# An antibody Fv against a helical face of an HPr domain

The surface covered by this antibody Fv lay on an HPr domain-containing protein from Lachnospiraceae. It was mostly helical, a patch of phenylalanine and leucine side chains with a more polar stretch along one edge and an arginine on a nearby strand.

Target sequence: METVKISIPDSEAVNDFVNKTSSFSFDLNLGRGSRIVDAKSFLGVLFLGIGNVCDLSAPKEYMHLVEEKLGEYVVKSASKAS

Starting Fv: VH: QVQLQESGPGLVKPSETLSLTCTVSGGSISGPFYSWGWIRQPPGKGLEWIGSIFPVGYAAYNPSLKSRVTISVDTSKNQFSLKMNSMTAADTAVYYCARQNYELDEDDEDEIIGSIDYWGQGTLVTVSS VL: QSALTQPPSVSGAPGQRVAISCTGSSADSRFGSNVHWYQQLPRTAPKLLIYGNTKRASGVPDRFSGSQSGTSASLVITGLQPEDEADYFCQSADTDNLISVFGTGTKVTVL

Computed backbone of the complex, before any changes:
Amino acid sequence: METVKISIPDSEAVNDFVNKTSSFSFDLNLGRGSRIVDAKSFLGVLFLGIGNVCDLSAPKEYMHLVEEKLGEYVVKSASKAS
Amino acid sequence: QVQLQESGPGLVKPSETLSLTCTVSGGSISGPFYSWGWIRQPPGKGLEWIGSIFPVGYAAYNPSLKSRVTISVDTSKNQFSLKMNSMTAADTAVYYCARQNYELDEDDEDEIIGSIDYWGQGTLVTVSS
Amino acid sequence: QSALTQPPSVSGAPGQRVAISCTGSSADSRFGSNVHWYQQLPRTAPKLLIYGNTKRASGVPDRFSGSQSGTSASLVITGLQPEDEADYFCQSADTDNLISVFGTGTKVTVL
């Protein structure tokens, strides 16, 4: 499993995000701190994901597909390494 | 305070499409943690959940009905609707619209409620030639 | 098919206690661990009685109580009254997939 940082701004974005994650045949998880939810779960993403940076986890061999499809939600850490 | 009222035809011919509308009053349809759904009850029988929709357009359906059901929402009219294709006599039922509460439980913040807290009065739909 | 199973009927005399079970399939753990109960009086829409296994909805008398263990839930009516004669349904939701199921329903008869 590999992770990428993502940010989801509002509930309309949650709908778009979950529709995209639901199109994948492999499992994805969304994490924040110690909380982990299924990234295909509309309510899980709604409750966990809005307003802050989360960790999106997927199998390493599929992470390139995740970053392509969900690229608009991917947080680039260019200016702050920590 | 929230009230739901079904409207639509009471008689549908076999093979045709049922179209029902639910009008919400006394509250807004737009909250993110409520879904708006349909439940049916054949005369003298139990309740069958058909499906529901969140205001942003995310819908879920009973797997046994999914191929012929569409639920949609119009937040500007404070309404949501049901379309069910290919009606048969077995679809004769009272159809209820309803609000489903997906807020977190006050006593257990990890537990989503999931109950149906408001029901319409129901409308009988008869499928007959 | 995996559903929430209830007895078809229960009965009691006024003042007695009746209990209604709502049992999920052991093969399907999505339902039966967070259960809600509805009362349907004759020729009316259902109304919420109990949610979250144990919590009474507003205006529901305390003679109605709920409990849950494993994949089975129970609604108990103590001090049975003639107006309690109704159909009772349990319901549970799979909150990951947003799918709900109702129990098979129980007719309560007051003797």
């Amino acid at each position: 499993m590999e992770t990428v940082k993502i940010s989801i701004p509002d509930s309309e974005a949650v709908n778009d995000f979950v529709n995209k994650t639901s199109s994948f045949s492999f499992d994805l998880n969304l994490g924040r701190g110690s909380r982990i939810v299924d990234a295909k779960s509309f309510l899980g993403v709604l409750f966990l994901g809005i307003g802050n940076v989360c960790d999106l986890s997927a199998p390493k061999e599929y992470m390139h597909l995740v970053e392509e499809k969900l690229g608009e939600y991917v947080v680039k850490s260019a200016s702050k390494a920590s | 305070q929230v009230q739901l009222q079904e409207s639509g035809p009471g008689l549908v011919k076999p093979s045709e499409t049922l179209s029902l509308t639910c009008t919400v009053s006394g509250g807004s349809i737009s909250g993110p943690f409520y879904s708006w759904g349909w439940i049916r009850q054949p005369p003298g029988k139990g309740l069958e959940w058909i499906g529901s929709i969140f205001p942003v357009g995310y819908a879920a359906y009973n797997p046994s009905l999914k191929s012929r059901v569409t639920i949609s929402v119009d937040t500007s009219k404070n309404q949501f609707s049901l379309k069910m294709n290919s009606m048969t006599a077995a679809d004769t039922a009272v159809y209820y619209c309803a609000r489903q509460n997906y807020e977190l439980d006050e006593d257990d913040e990890d537990e989503i409620i999931g109950s149906i807290d408001y029901w319409g009065q129901g409308t009988l739909v008869t499928v007959s030639s | 098919q995996s559903a929430l199973t209830q007895p078809p009927s229960v009965s009691g005399a006024p003042g007695q206690r009746v209990a209604i079970s709502c049992t999920g399939s052991s093969a399907d753990s999505r339902f039966g661990s967070n259960v809600h109960w509805y009362q349907q009086l004759p020729r009316t829409a259902p109304k919420l009685l109990i949610y979250g296994n144990t919590k009474r909805a507003s205006g529901v008398p305390d003679r109605f109580s709920g409990s849950q263990s494993g994949t089975s839930a129970s609604l108990v009516i103590t001090g049975l009254q003639p107006e309690d004669e109704a159909d009772y349904f349990c319901q549970s939701a799979d909150t990951d997939n947003l799918i709900s199921v109702f129990g098979t329903g129980t007719k309560v008869t007051v003797l």

All structures and outcomes here were computed, and none was tested by experiment. Binder residues carry H: or L: for the heavy or light chain, target residues have no prefix, and numbering is sequential along each chain.

In the starting model, all three heavy-chain loops and L:Leu98 gathered around Phe42, Leu43, Leu46 and Phe47. CDR-H2 also reached Ser11, Glu12, Asn15 and Val18, while H:Asp110 formed a salt bridge with Arg35.

## The loops around Phe42, Leu43 and Phe47

The first step put leucine in place of L:Ala93, a CDR-L3 residue with no lasting contact with the target. The predicted verdict was weaker binding. The model could no longer place the Fv reliably, perhaps because the extra bulk disturbed the neighbouring loops.

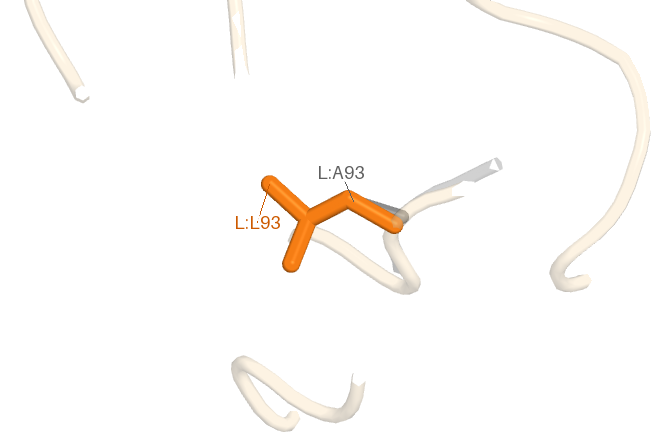
Leucine in place of L:Ala93, with the old side chain gray and the new one orange; target residues, blue in these close-ups, are too distant to appear here. Here and below, any dashes link polar atoms that lie close in one sampled model; a bond that most other predictions lack is treated as absent in the text.

Next came threonine in place of H:Tyr102, which lay against Leu43 from CDR-H3. The threonine form was predicted to grip the target less tightly. Its position was uncertain, and a short side chain probably could not fill the space the ring had occupied.

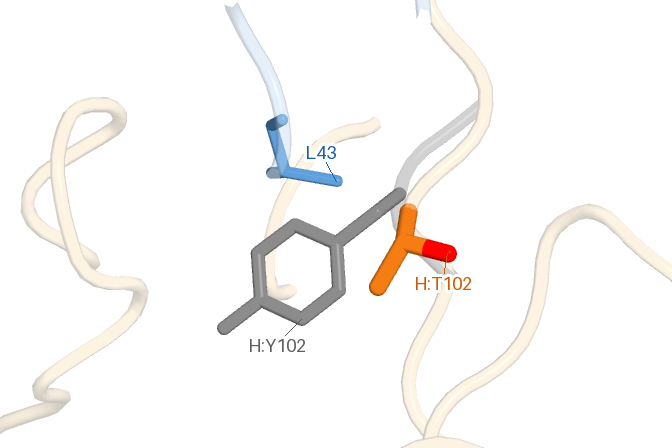
Threonine in place of H:Tyr102, overlaid on the earlier pose beside Leu43.

In CDR-H2, phenylalanine was tried in place of H:Tyr58, whose ring rested on Val18 and Phe42. According to the prediction, this made the binder no better or worse at holding the target, and the tyrosine stayed. The new ring kept both contacts and also touched Asn15, suggesting that the hydroxyl had contributed little.

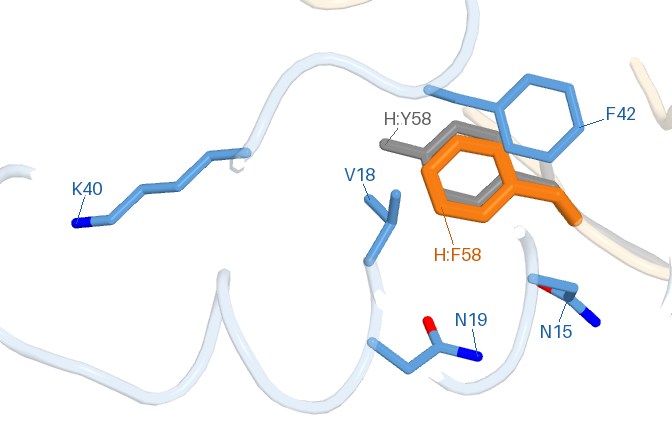
Phenylalanine in place of H:Tyr58, with Asn15, Val18, Asn19, Lys40 and Phe42.

A double swap put methionine in place of H:Phe54, which sat on Phe42 and Leu43, and threonine in place of H:Leu104, which met Phe47. If both were made, binding would probably be compromised. No dependable arrangement emerged, and with two hydrophobic contacts altered together, neither swap could be singled out.

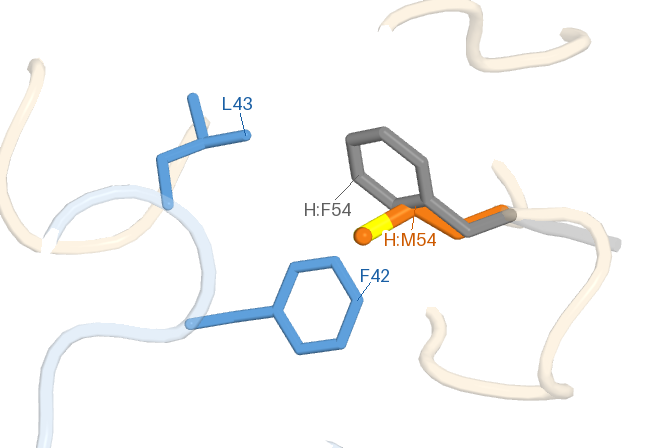
Methionine in place of H:Phe54, overlaid on the earlier pose with Phe42 and Leu43.

Phenylalanine in place of H:Leu104 then changed that CDR-H3 contact with Phe47 alone. The computed verdict was that binding worsened. The complex was poorly defined, so I could only infer that a broad, rigid ring fitted less well than leucine, although both are hydrophobic.

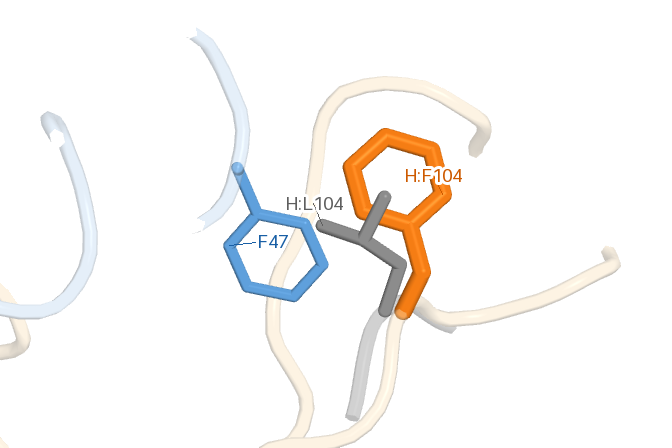
Phenylalanine in place of H:Leu104, beside Phe47.

Another single swap put tryptophan in place of H:Phe54, the CDR-H2 ring over Phe42 and Leu43. This form was expected to grip far less tightly. The model found no convincing placement, as though the site had no room for the larger indole. The starting Fv remained the best design so far.

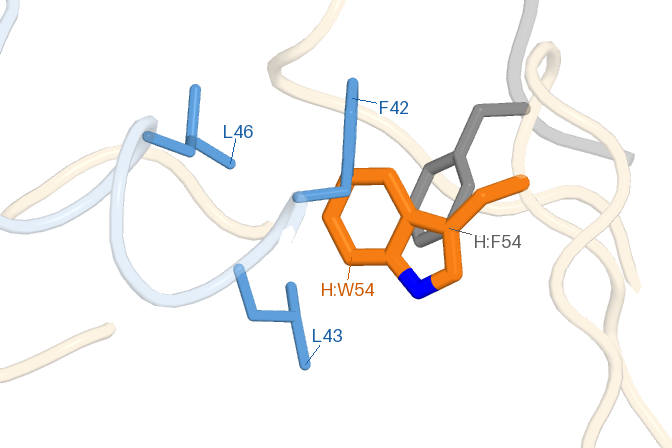
Tryptophan in place of H:Phe54, with Phe42, Leu43 and Leu46.

## From Leu46 across to the Asn15 helix

In CDR-H1, alanine went in place of H:Pro32, which only grazed Leu46. According to the prediction, this made the binder better at holding the target, and the swap was carried forward. Alanine now sat properly against Leu46. Removing the proline ring may have freed the backbone to settle closer to the helix.

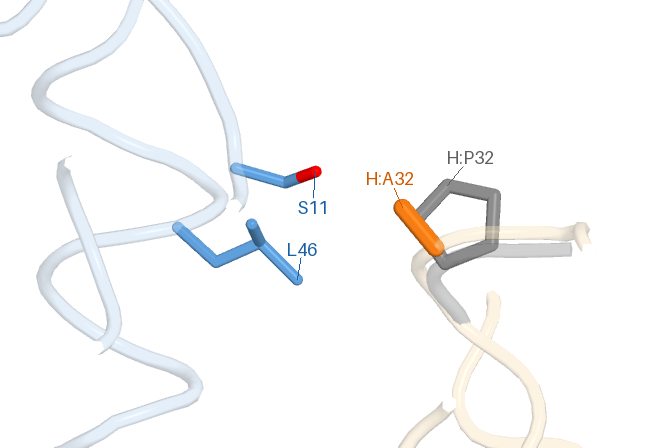
Alanine in place of H:Pro32, with Ser11 and Leu46.

On that background, methionine in place of H:Phe54 and threonine in place of H:Leu104 were tried again, changing the partners of Phe42, Leu43 and Phe47. With this pair, binding would probably be severely compromised. The placement was again unreliable. The new alanine apparently could not make up for a flexible chain replacing a ring and a small polar residue replacing leucine.

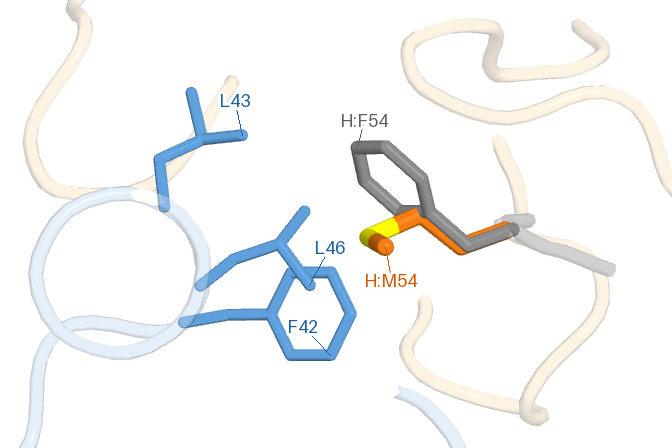
Methionine in place of H:Phe54, superimposed on the earlier pose with Phe42, Leu43 and Leu46.

The following step put arginine in place of H:Tyr58, the ring on Val18 and Phe42. The predicted verdict was improved binding, and this became the best design so far. Arginine lay against Asn15, Val18 and Phe42, and hydrogen-bonded to Asn19 and to both the side chain and backbone of Asn15. A backbone hydrogen bond from H:Val56 to Asn15 was lost. The aliphatic stem probably stood in for the ring, while the guanidinium group supplied bonds that neither tyrosine nor phenylalanine had made.

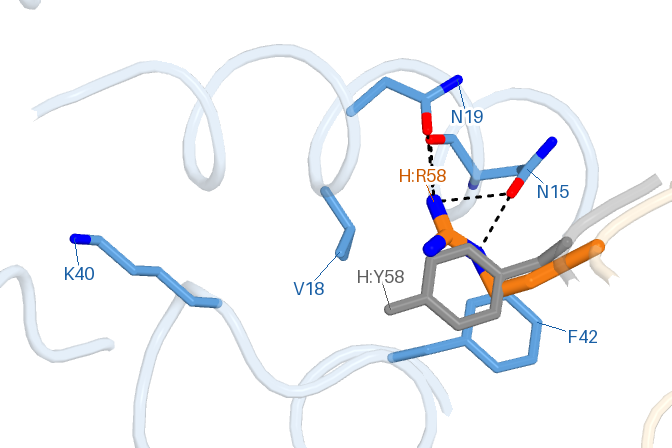
Arginine in place of H:Tyr58, with Asn15, Val18, Asn19, Lys40 and Phe42.

Threonine in place of H:Val56 came together with valine in place of H:Tyr102. The old valine had nestled among Ser11, Glu12, Asn15 and Phe42, and the tyrosine against Leu43. This form was predicted to hold the target far less tightly and was dropped. Its contacts could not be trusted; a hydroxyl in a snug site, the missing ring, or both might have been responsible.

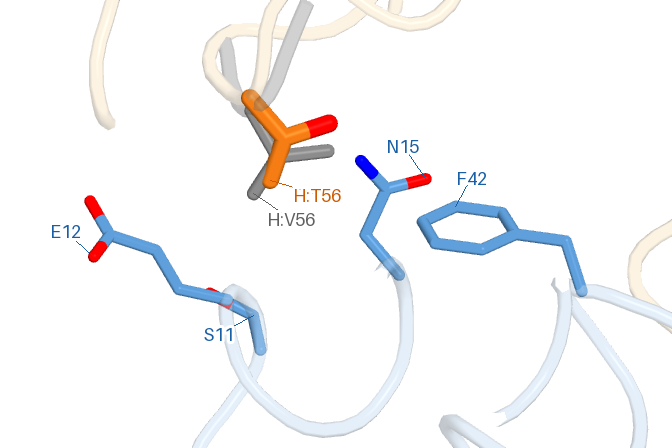
Threonine in place of H:Val56, overlaid on the earlier pose with Ser11, Glu12, Asn15 and Phe42.

## CDR-L1 and the heavy-chain contacts

Isoleucine was then put in place of L:Val35, a CDR-L1 residue that did not consistently reach the target. By the prediction, the binder held on no better or worse, and valine was retained. Isoleucine made no stable contact either, so its extra carbon seemed to be tolerated without adding anything.

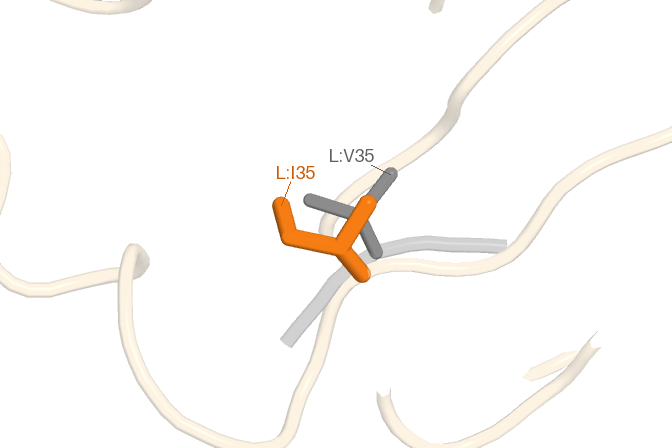
Isoleucine in place of L:Val35, with no target residue near enough to draw.

Leucine in place of H:Phe54 and isoleucine in place of H:Tyr102 changed two rings that shared Leu43, the first also touching Phe42. Were both made, binding would probably suffer badly. The model gave no clear docking, which suggested that hydrophobicity alone could not replace aromatic shape at one or both positions.

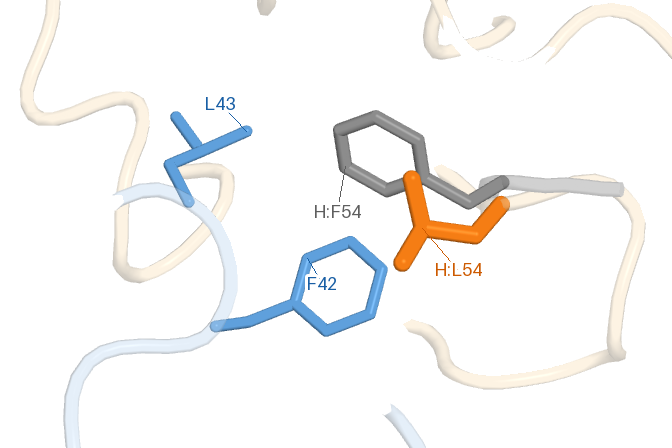
Leucine in place of H:Phe54, overlaid on the earlier pose with Phe42 and Leu43.

The next step put arginine in place of H:Asn101 in CDR-H3 and methionine in place of L:Gly32 in CDR-L1. Neither original residue had a persistent target contact. The computed verdict was stronger binding, and both swaps entered the best design so far. The new side chains did not engage the target either, but H:Tyr102 gained contact with Phe47 and L:Asp96 hydrogen-bonded to Ser41. An indirect adjustment of the loops seemed likely, though the credit could not be divided between the swaps.

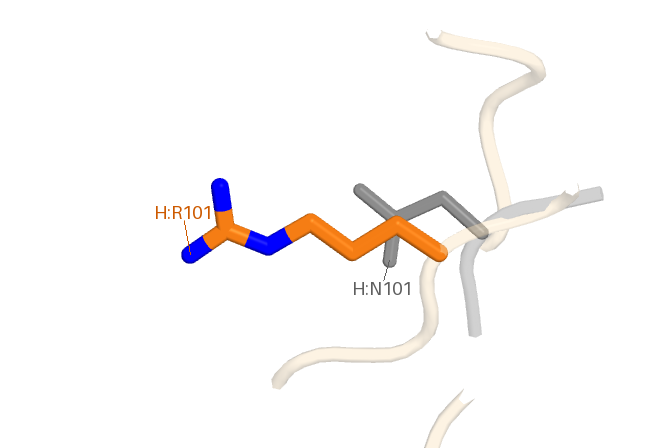
Arginine in place of H:Asn101, with no target residue close enough to show.

Alanine in place of H:Phe54 was paired with glutamate in place of H:Leu104, at the positions covering Phe42, Leu43 and Phe47. The resulting form was modelled as gripping far less tightly and was set aside. It had no well-defined binding mode. Alanine would be expected to leave a cavity, and glutamate to bring a charge against a nonpolar ring.

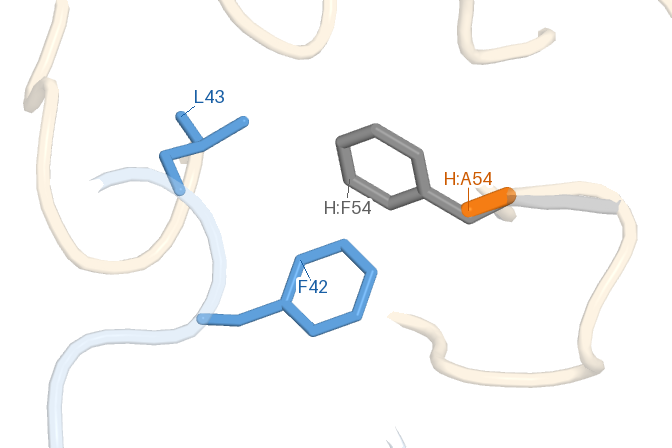
Alanine in place of H:Phe54, superimposed on the earlier pose with Phe42 and Leu43.

## Around Phe47 and Arg35

Tryptophan went in place of H:Phe33, which lay on Leu46 and Phe47, along with phenylalanine in place of H:Leu104, also on Phe47. According to the prediction, the pair made the binder much worse at holding the target. Both new rings kept those partners, and H:Phe104 also reached Arg35. Salt bridges appeared from H:Glu106 to Arg32 and from H:Glu111 to Arg35, and H:Ile113 met Leu43. However, H:Ile112 left Leu43 and Phe47, and L:Asp96 lost its bond to Ser41. The larger rings may have displaced CDR-H3, at a cost the new contacts did not repay.

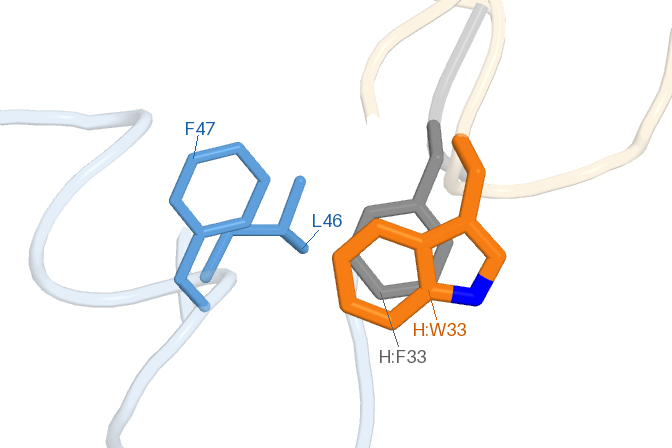
Tryptophan in place of H:Phe33, with Leu46 and Phe47.

Arginine was tried in place of H:Tyr102, which by now spanned Leu43 and Phe47. If this swap were made, binding would probably be greatly weakened. The Fv could not be positioned with confidence. As with threonine, the likely cost was losing a broad ring against nonpolar side chains, perhaps compounded here by the charge.

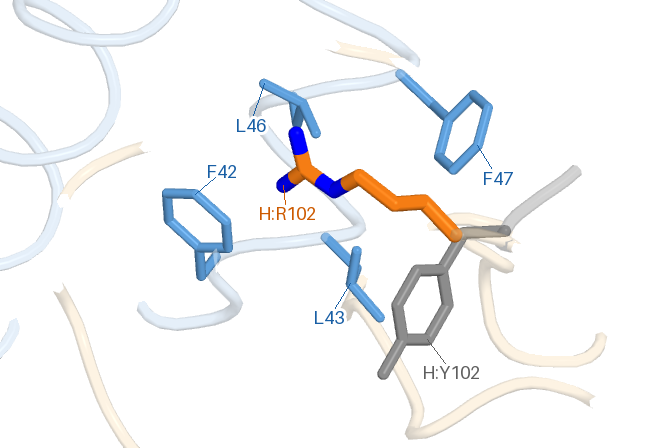
Arginine in place of H:Tyr102, overlaid on the earlier pose with Phe42, Leu43, Leu46 and Phe47.

Further along CDR-H3, proline went in place of H:Glu109, which formed a salt bridge with Arg35 in the best design so far. The predicted verdict was essentially unchanged binding, and glutamate stayed. Proline merely brushed Arg35, so the bridge was perhaps worth little, as is common for exposed ion pairs.

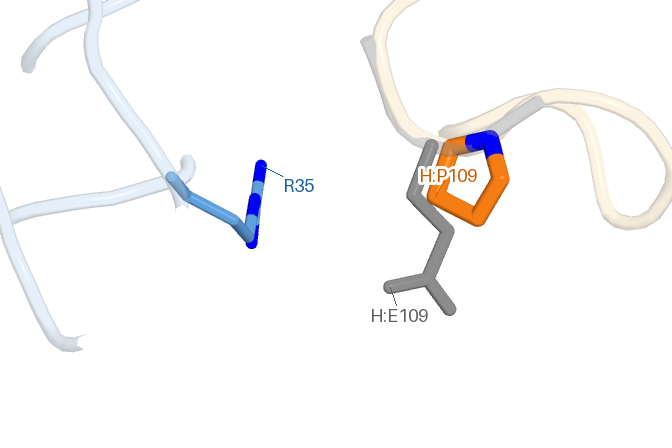
Proline in place of H:Glu109, beside Arg35.

Valine was put in place of H:Glu103, which made only glancing contact with Phe47. The valine form was predicted to grip less tightly and was not kept. It touched Phe47 just as lightly, so the contacts did not explain the loss.

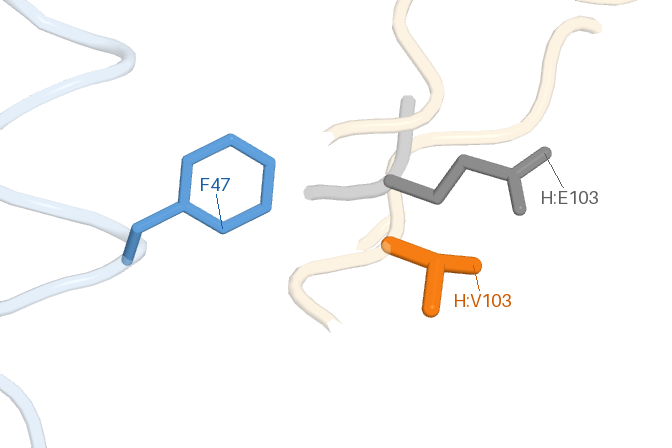
Valine in place of H:Glu103, beside Phe47.

## The whole interface

The best design overall carried alanine in place of H:Pro32, arginine in place of H:Tyr58, arginine in place of H:Asn101 and methionine in place of L:Gly32. It was predicted to bind far better than the starting Fv, with a confidently modelled interface.

Final Fv: VH: QVQLQESGPGLVKPSETLSLTCTVSGGSISGAFYSWGWIRQPPGKGLEWIGSIFPVGRAAYNPSLKSRVTISVDTSKNQFSLKMNSMTAADTAVYYCARQRYELDEDDEDEIIGSIDYWGQGTLVTVSS VL: QSALTQPPSVSGAPGQRVAISCTGSSADSRFMSNVHWYQQLPRTAPKLLIYGNTKRASGVPDRFSGSQSGTSASLVITGLQPEDEADYFCQSADTDNLISVFGTGTKVTVL

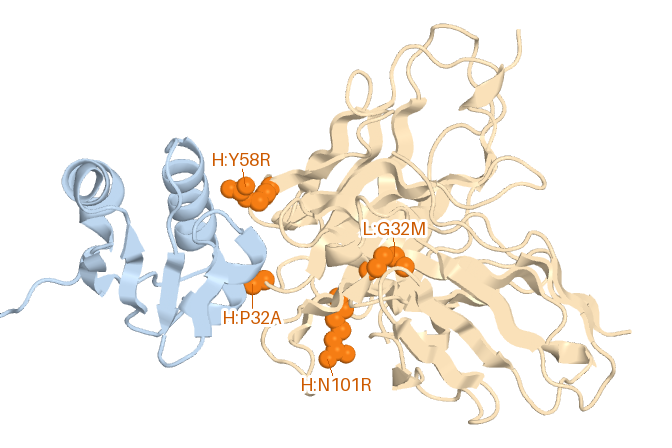
The final complex, with the target pale blue, the binder pale orange and the side chains that differ from the start as orange spheres.

The predictions favored a closely fitted hydrophobic cover for the central patch: H:Phe54 on Phe42 and Leu43, H:Phe33 on Leu46 and Phe47, H:Tyr102 and H:Ile112 on Leu43 and Phe47, and H:Leu104 on Phe47. Single swaps supported phenylalanine at H:54, the tyrosine ring at H:102 and leucine at H:104, whereas H:Phe33 and H:Val56 were changed only in pairs. The light chain added L:Thr95 and L:Leu98 against Leu43, and the bond from L:Asp96 to Ser41.

Around that core, they favored a small residue at H:32 beside Leu46, and at H:58 a long hydrogen-bond donor that could cover Val18 and Phe42 while reaching Asn15 and Asn19. The H:Arg101 and L:Met32 pair helped without direct contact, although other peripheral swaps, at L:Ala93 and H:Glu103, did harm. Above all, the predictions argued against enlarging, trimming or charging the core side chains, and against giving up hydrophobic packing for salt bridges near Arg35.